The target is a Rho-GAP domain-containing protein from Lamiales.

Target sequence: MQCSYDTRGNSVPTILLLMQETLYMQSGLKAEGIFRINPENSQEEHVRDQLNRGNVPDNIDVHILAGLIKAWFRELPSGVLDGLSPEQVLQCNTEEDSVELVKQLKPTESALLNWAIDLMADVVEQEESNKMNARNIAMVFSPNMTQVNGT

Starting binder sequence: MDEEQMLLRMKLLLIFLLLMKRKLKKLIEKLGAGGGVDEDDVDARIDAFKAFFDDANSFVDEIEEFEKKLKKKKKK

Predicted starting complex, target first:
């Protein structure tokens, strides 16, 4: 899978960068409930197919883009965080614990996590417009990164 | 839902919050060190993140209370 660097030095698949760029260009970070809303939209498969071909449809619903970003992580063969020991996760209580814990991730998973954390921080920065605080965005995003979140 | 699964989910959420907190703290430090940045903009960004920092710290306390309840149940 082809990877490229984002503006923060994360080497991630170009499809994620394309979805992120499109989301940002359409002011998706200011949309109320971004990443929380799960749109019922027949256009989702069309948008997915076009993005997979490297094409960006005009005026994509930003909630579809957000859903596709979450789906990308959810559909990975192994969740980004599945490599973390549940015992070590349960013992994590501080920023320093968190930083040390994520060092166990392979370089690819570490880059994906860092990219996702940067994206979530960008959402929180626009909270006055989008109404998503840090707890809100982490709650909607984290289940897509681990198999621990079973039904 | 299994209560131990709930604790694991809460801890994963905490990890995300703490990692975001660390990135935002580094951003604030970078802005404060950059002499060409308007001081009013730096103060406004610090204020915008104060609520986030407070919420993250409060969530640590919530998790500690949940752990105590779960540990207490296991002893019974």
């Amino acid at each position: 899978m082809q990877c490229s660097y984002d503006t923060r030095g994360n080497s991630v698949p170009t499809i994620l960068l394309l979805m992120q760029e499109t989301l940002y260009m359409q002011s998706g970070l200011k949309a109320e409930g971004i990443f929380r809303i799960n749109p019922e939209n027949s256009q989702e498969e069309h948008v997915r197919d076009q993005l997979n071909r490297g094409n960006v449809p005009d005026n994509i619903d930003v909630h579809i883009l957000a859903g596709l970003i979450k789906a990308w992580f959810r559909e990975l063969p192994s969740g980004v965080l599945d490599g973390l020991s549940p015992e070590q996760v349960l013992q994590c209580n501080t920023e320093e614990d968190s930083v040390e814990l994520v060092k166990q991730l392979k370089p690819t998973e570490s880059a994906l996590l860092n990219w996702a954390i940067d994206l979530m921080a960008d959402v929180v920065e626009q909270e006055e417009s989008n109404k998503m605080n840090a707890r809100n965005i982490a709650m909607v995003f984290s289940p897509n990164m681990t198999q621990v979140n079973g039904t | 839902m299994d209560e131990e699964q709930m604790l694991l989910r809460m801890k994963l959420l905490l990890i995300f919050l703490l990692l975001m907190k660390r990135k935002l703290k580094k951003l604030i430090e970078k802005l404060g060190a950059g002499g060409g940045v308007d001081e009013d903009d730096v103060d406004a960004r610090i204020d915008a993140f104060k609520a986030f920092f407070d919420d993250a710290n409060s969530f640590v306390d919530e998790i500690e209370e949940f752990e105590k309840k779960l540990k207490k149940k296991k002893k019974k």

All structures and binding changes here come from a structure prediction model's assessment of each interface, not from measurement.

What does A56L do in the binder's second helix?

Prediction: Binding is improved. Neither alanine nor leucine holds a steady target contact here. Elsewhere, binder Leu18 gains target Ser98, while binder Lys21 and Lys23 lose some packing. These shifts do not clearly explain the gain. A56L enters the working design.

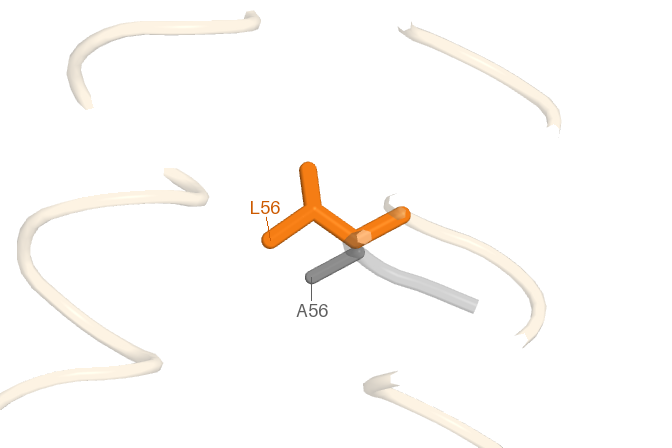
A56L, with the old side chain gray and the new one orange; target residues, blue in close-ups, are too distant to be drawn. In every panel, a dashed line is a polar contact in that particular model; only those that persist from model to model count as bonds in the text.

How does F59Q, on the same helix, fare?

Prediction: The calculation strongly disfavors it. Binder Phe59 lay against target Arg135, and the glutamine mutant cannot be placed with confidence. A broad aromatic face may suit arginine's flat end better than a small amide does. Phe59 stays.

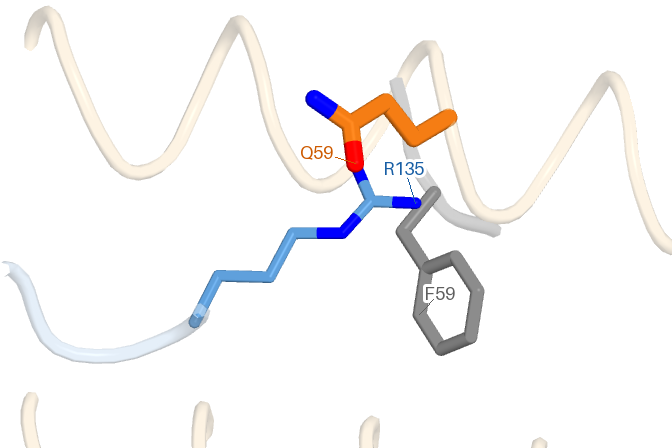
F59Q laid onto the earlier design's pose, with target Arg135.

What follows from F52T/E62K, also in the second helix?

Prediction: Affinity is lower. Binder Phe52 packed against target Ala134, whereas threonine only grazes Val124, Glu127 and Ala134. Binder Glu62 lay at the fringe of target Arg135, and lysine puts a like charge there. Lost packing or repulsion could be responsible, and both replacements are dropped.

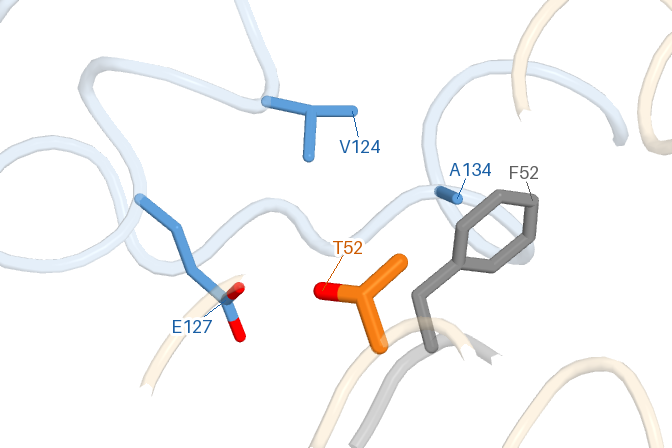
F52T with target Val124, Glu127 and Ala134.

How does the first helix respond to R9L/F16L?

Prediction: This mutant is expected to be a much stronger binder. Binder Arg9 had no steady partner, but leucine packs against target Val148 and Asn149. Binder Leu16 keeps phenylalanine's contacts with target Leu81, Ile117, Met120 and Ser142, gives up Leu113 and Met145, and adds Ala138. Binder Lys23 also gains a hydrogen bond to target Asn114. New nonpolar contact at position 9, an easier fit at 16, or both may help. The pair joins the working design.

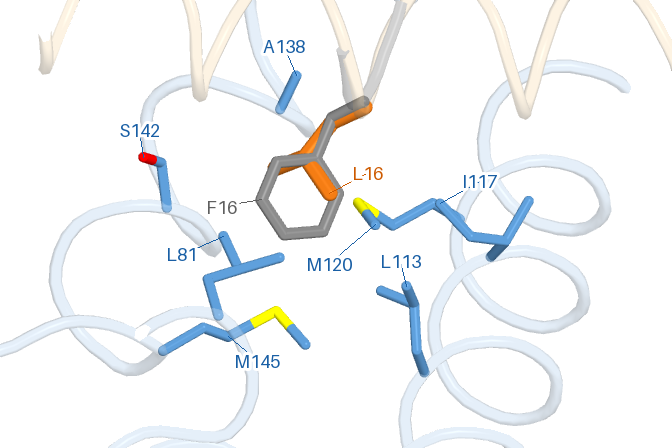
F16L with target Leu81, Leu113, Ile117, Met120, Ala138, Ser142 and Met145.

What about L24I, farther along that helix?

Prediction: Binding is essentially unchanged. Binder Leu24 rests on target Ala121 and Glu125, while isoleucine merely brushes Val124. That packing appears to contribute little. The working design keeps leucine.

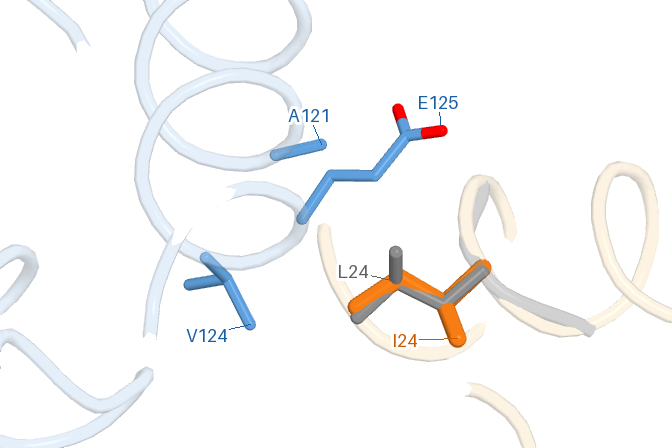
L24I with target Ala121, Val124 and Glu125.

What is the effect of K11A in the first helix?

Prediction: Binding is reduced. Binder Lys11 packs against target Val89 and Leu90, and hydrogen-bonds to Asn93 and the backbone of Leu90 and Cys92. Alanine retains the packing but none of the bonds, which suggests that lysine's charged tip matters. Lys11 stays.

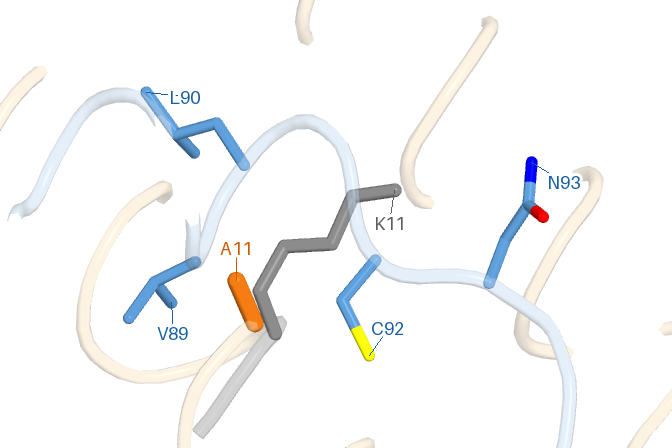
K11A with target Val89, Leu90, Cys92 and Asn93.

And K11W at the same position?

Prediction: Affinity is far lower. The model finds no reliable pose for this mutant. Tryptophan cannot reproduce lysine's set of hydrogen bonds, and its rigid rings may also crowd the site. It is not kept.

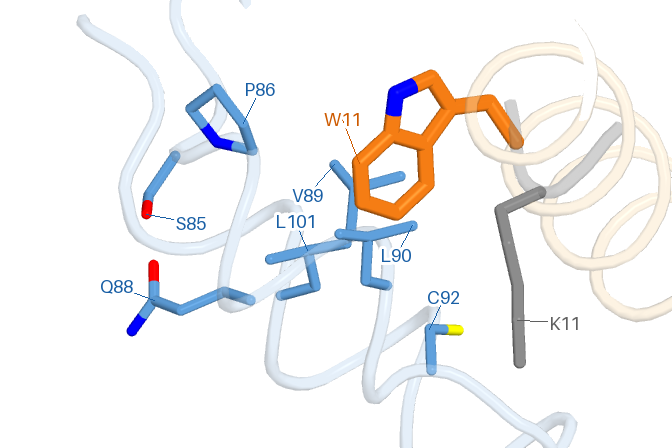
K11W laid onto the earlier design's pose, with target Ser85, Pro86, Gln88, Val89, Leu90, Cys92 and Leu101.

What does L7I/L9F do near the binder's N-terminus?

Prediction: The calculation has no real preference. Binder Ile7 touches target Leu90 as leucine did. Binder Phe9 holds on to target Val148 and trades Asn149 for Ser142. Both sites seem to accept another nonpolar shape, and the working design stays as it is.

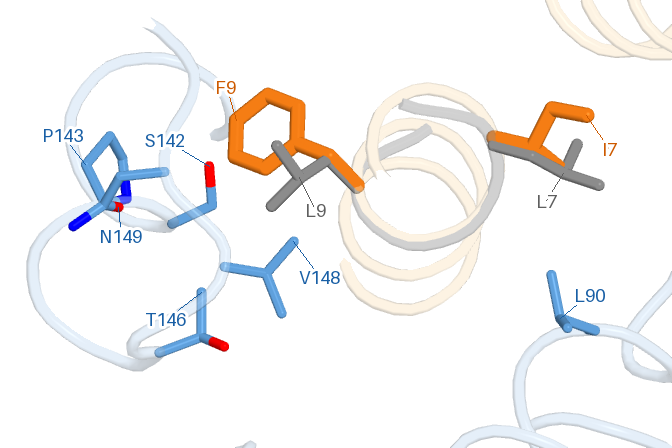
L7I/L9F with target Leu90, Ser142, Pro143, Thr146, Val148 and Asn149.

How does L18N/M20I fare in the middle of the first helix?

Prediction: Affinity is about the same. Binder Leu18 packed against target Thr94, Glu95 and Ser98. Asparagine suits this polar patch too, hydrogen-bonding to Ser98 and the Thr94 backbone. Binder Ile20 keeps target Ile117 and Met120 but loses methionine's reach to Ala134, Ile137 and Ala138. Neither replacement is adopted.

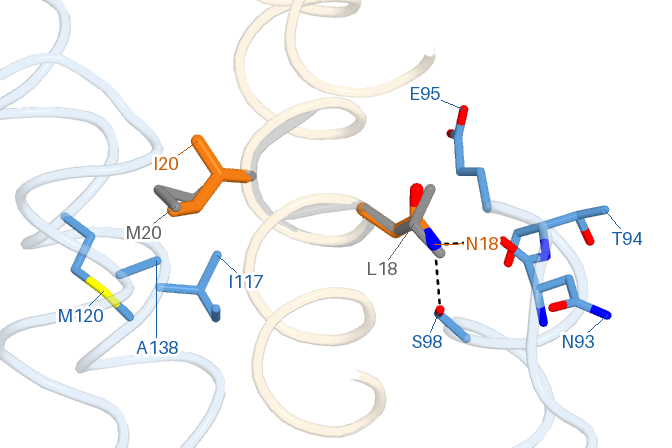
L18N/M20I with target Asn93, Thr94, Glu95, Ser98, Ile117, Met120 and Ala138.

What happens with K11N/L16F?

Prediction: The mutant is expected to be a much weaker binder. The pose shifts, and binder Asn11 meets target Leu81 and Ser142, leaving lysine's former partners behind. Binder Phe16 lies on target Ala134 and Arg135, outside the pocket leucine occupied. Earlier designs held phenylalanine in that pocket, so losing Lys11 is a plausible cause, though the pair does not isolate it. Both are discarded.

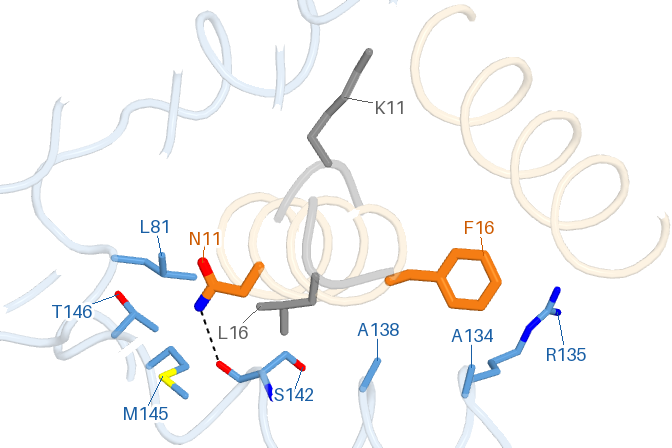
K11N/L16F with target Leu81, Ala134, Arg135, Ala138, Ser142, Met145 and Thr146.

What comes of L12K/F52S, a replacement in each helix?

Prediction: Binding is sharply reduced. Binder Leu12 sat against target Leu81, Val89 and Thr146. Lysine loses Val89, although it forms a salt bridge with Asp82 and a hydrogen bond to Thr146. Binder Ser52 exchanges packing on target Ala134 for a hydrogen bond to Glu127. The new polar links apparently fail to repay the lost nonpolar packing, and neither replacement is kept.

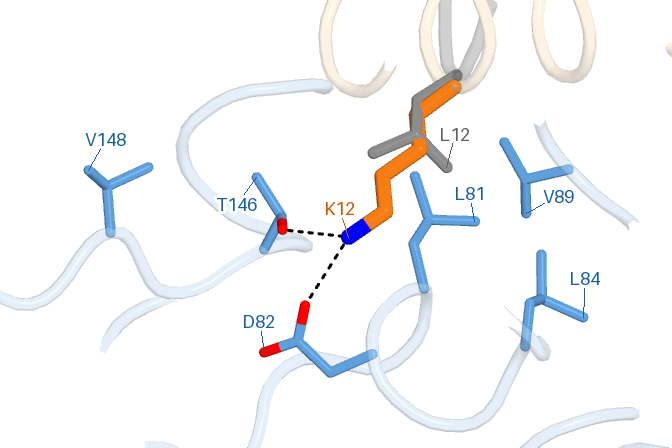
L12K with target Leu81, Asp82, Leu84, Val89, Thr146 and Val148.

How does the calculation treat L7I/K21R in the first helix?

Prediction: The mutant is disfavored. Binder Ile7 still packs against target Leu90, and binder Arg21 forms a salt bridge with target Glu95, which lysine only skimmed. These contacts do not account for the decline. The working design keeps Leu7 and Lys21.

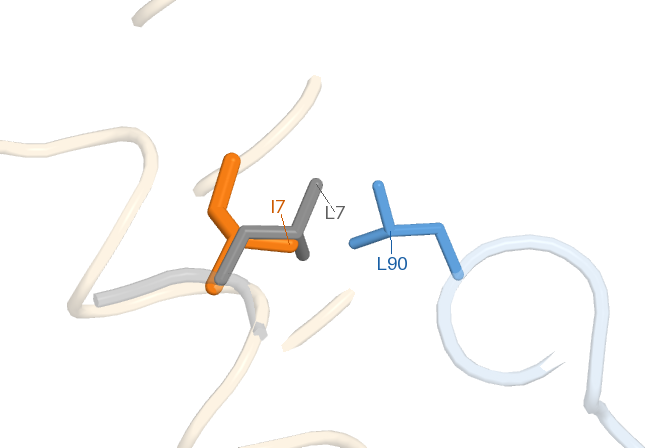
L7I with target Leu90.

What does L9M change?

Prediction: Binding is effectively unchanged. Binder Met9 keeps target Val148 and touches Thr146 in place of Asn149. As with phenylalanine, this loop seems content with various nonpolar partners. Leu9 remains.

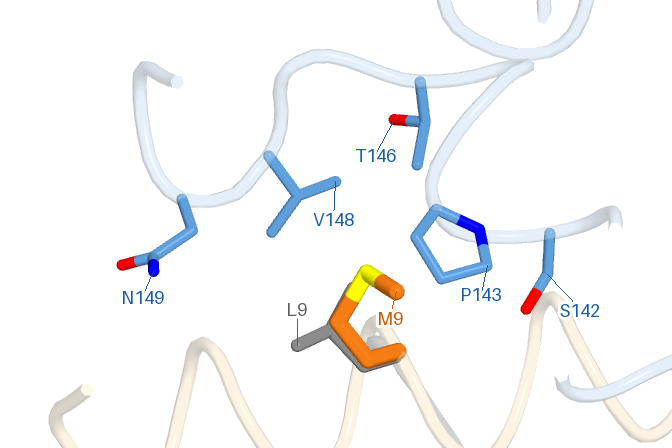
L9M with target Ser142, Pro143, Thr146, Val148 and Asn149.

What about M1L/L27R, at opposite ends of the first helix?

Prediction: Affinity is higher. Binder Leu1 packs against target Asn149, which methionine hardly reached. Binder Leu27 simply rested on target Glu125, but arginine forms salt bridges with Asp118, Asp122 and Glu125, hydrogen-bonds to the Asp118 backbone and packs on Ala121. This acidic cluster plausibly outweighs the like charge of nearby target Arg8, though Leu1 may share the credit. Both enter the working design.

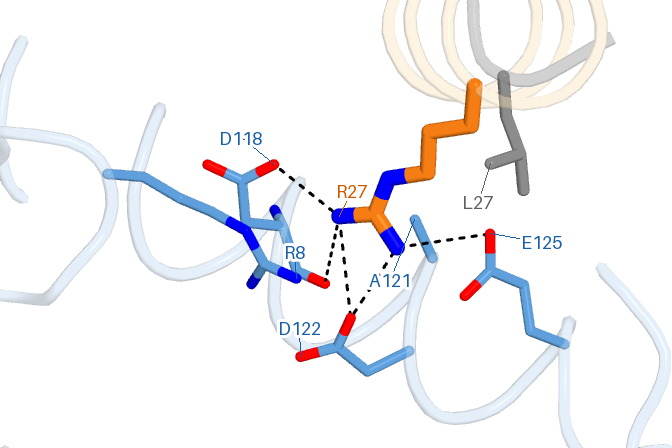
L27R with target Arg8, Asp118, Ala121, Asp122 and Glu125.

How does K21R/F59D fare?

Prediction: The calculation disfavors it heavily. Binder Lys21 now has a salt bridge with target Glu95, and arginine preserves it. Binder Asp59 replaces aromatic packing on target Arg135 with a salt bridge, while binder Asp55 loses its own bridge to that residue. Together with F59Q, this suggests the ring matters, although Arg21 also appeared in an earlier disfavored mutant. Both replacements are dropped.

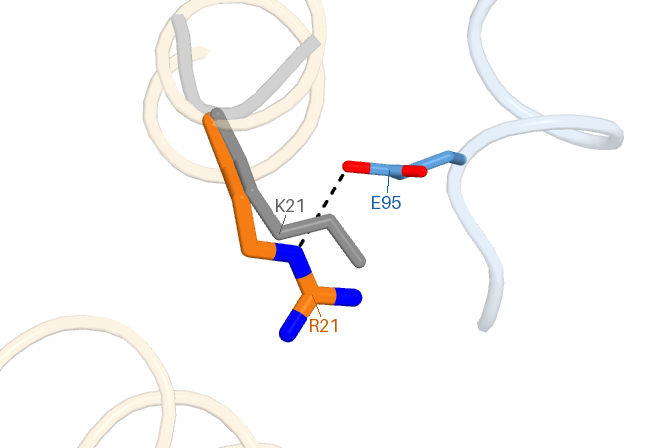
K21R with target Glu95.

What does M20I do on its own?

Prediction: Affinity holds about level. Binder Ile20 packs against target Ile117 and Met120, giving up methionine's contacts with Ala134, Ile137 and Ala138. A shorter nonpolar side chain seems sufficient, but with no advantage shown, Met20 stays.

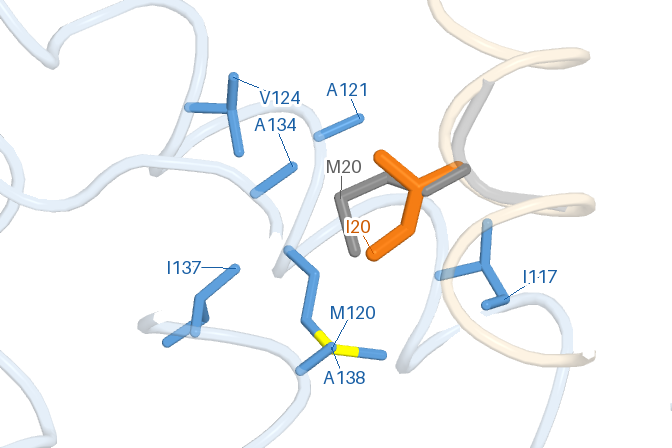
M20I with target Ile117, Met120, Ala121, Val124, Ala134, Ile137 and Ala138.

And M6R, early in the first helix?

Prediction: Binding is much the same. Neither side chain makes lasting contact with the target, which probably explains why the added charge matters so little. The replacement is not kept.

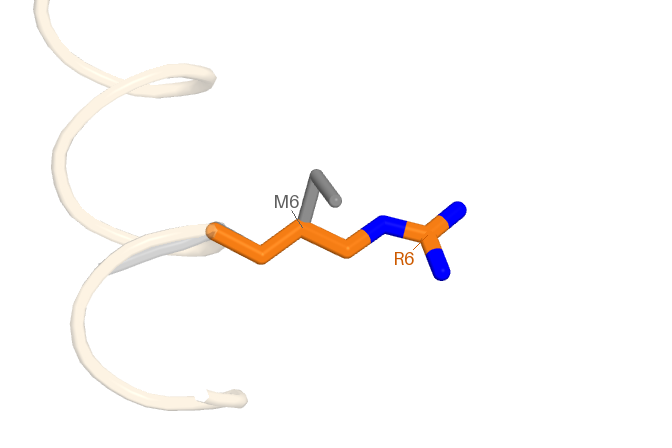
M6R, with no target residue near enough to be drawn.

The best design overall carries M1L/R9L/F16L/L27R/A56L. Its modelled interface is confident, and it is expected to be a much stronger binder than the starting design.

Final binder sequence: LDEEQMLLLMKLLLILLLLMKRKLKKRIEKLGAGGGVDEDDVDARIDAFKAFFDDLNSFVDEIEEFEKKLKKKKKK

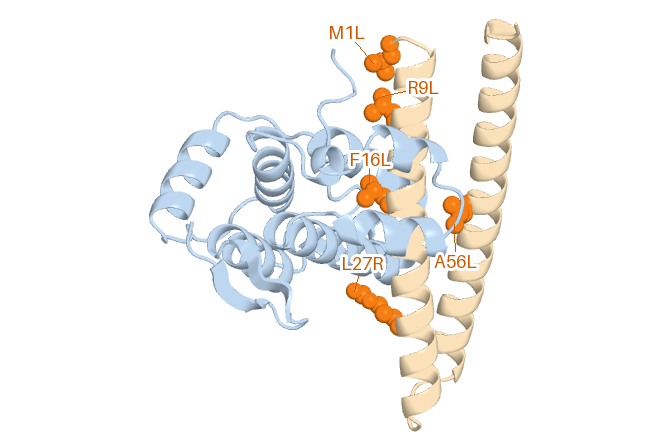
The whole final complex, with the target pale blue, the binder pale orange and side chains that differ from the start as orange spheres.

For this target, the predictions favor a nonpolar face on the binder's first helix. Binder Leu8, Leu12, Ile15, Leu16, Leu19 and Met20 cover a surface that includes target Leu81, Val89, Leu101, Ile117 and Met120. Leucine at 16 and a nonpolar residue at 9, facing target Val148, arrived together in the largest predicted gain. Binder positions 6, 9, 18, 20 and 24 appear to allow some variation.

Around that face, the predictions favor binder Lys11 for its hydrogen bonds near target Asn93, and Arg27, tested alongside Leu1, at the target's Asp118, Asp122 and Glu125. On the second helix they favor Phe52 against target Ala134, Phe59 against target Arg135, and Leu56 for reasons the contacts leave open.

They argue against replacing binder Lys11 or making position 59 polar. On evidence from paired replacements only, they also disfavor polar residues at 12 and 52, arginine at 21 and lysine at 62. A new salt bridge alone is no assurance of higher predicted affinity, especially when it costs nonpolar packing.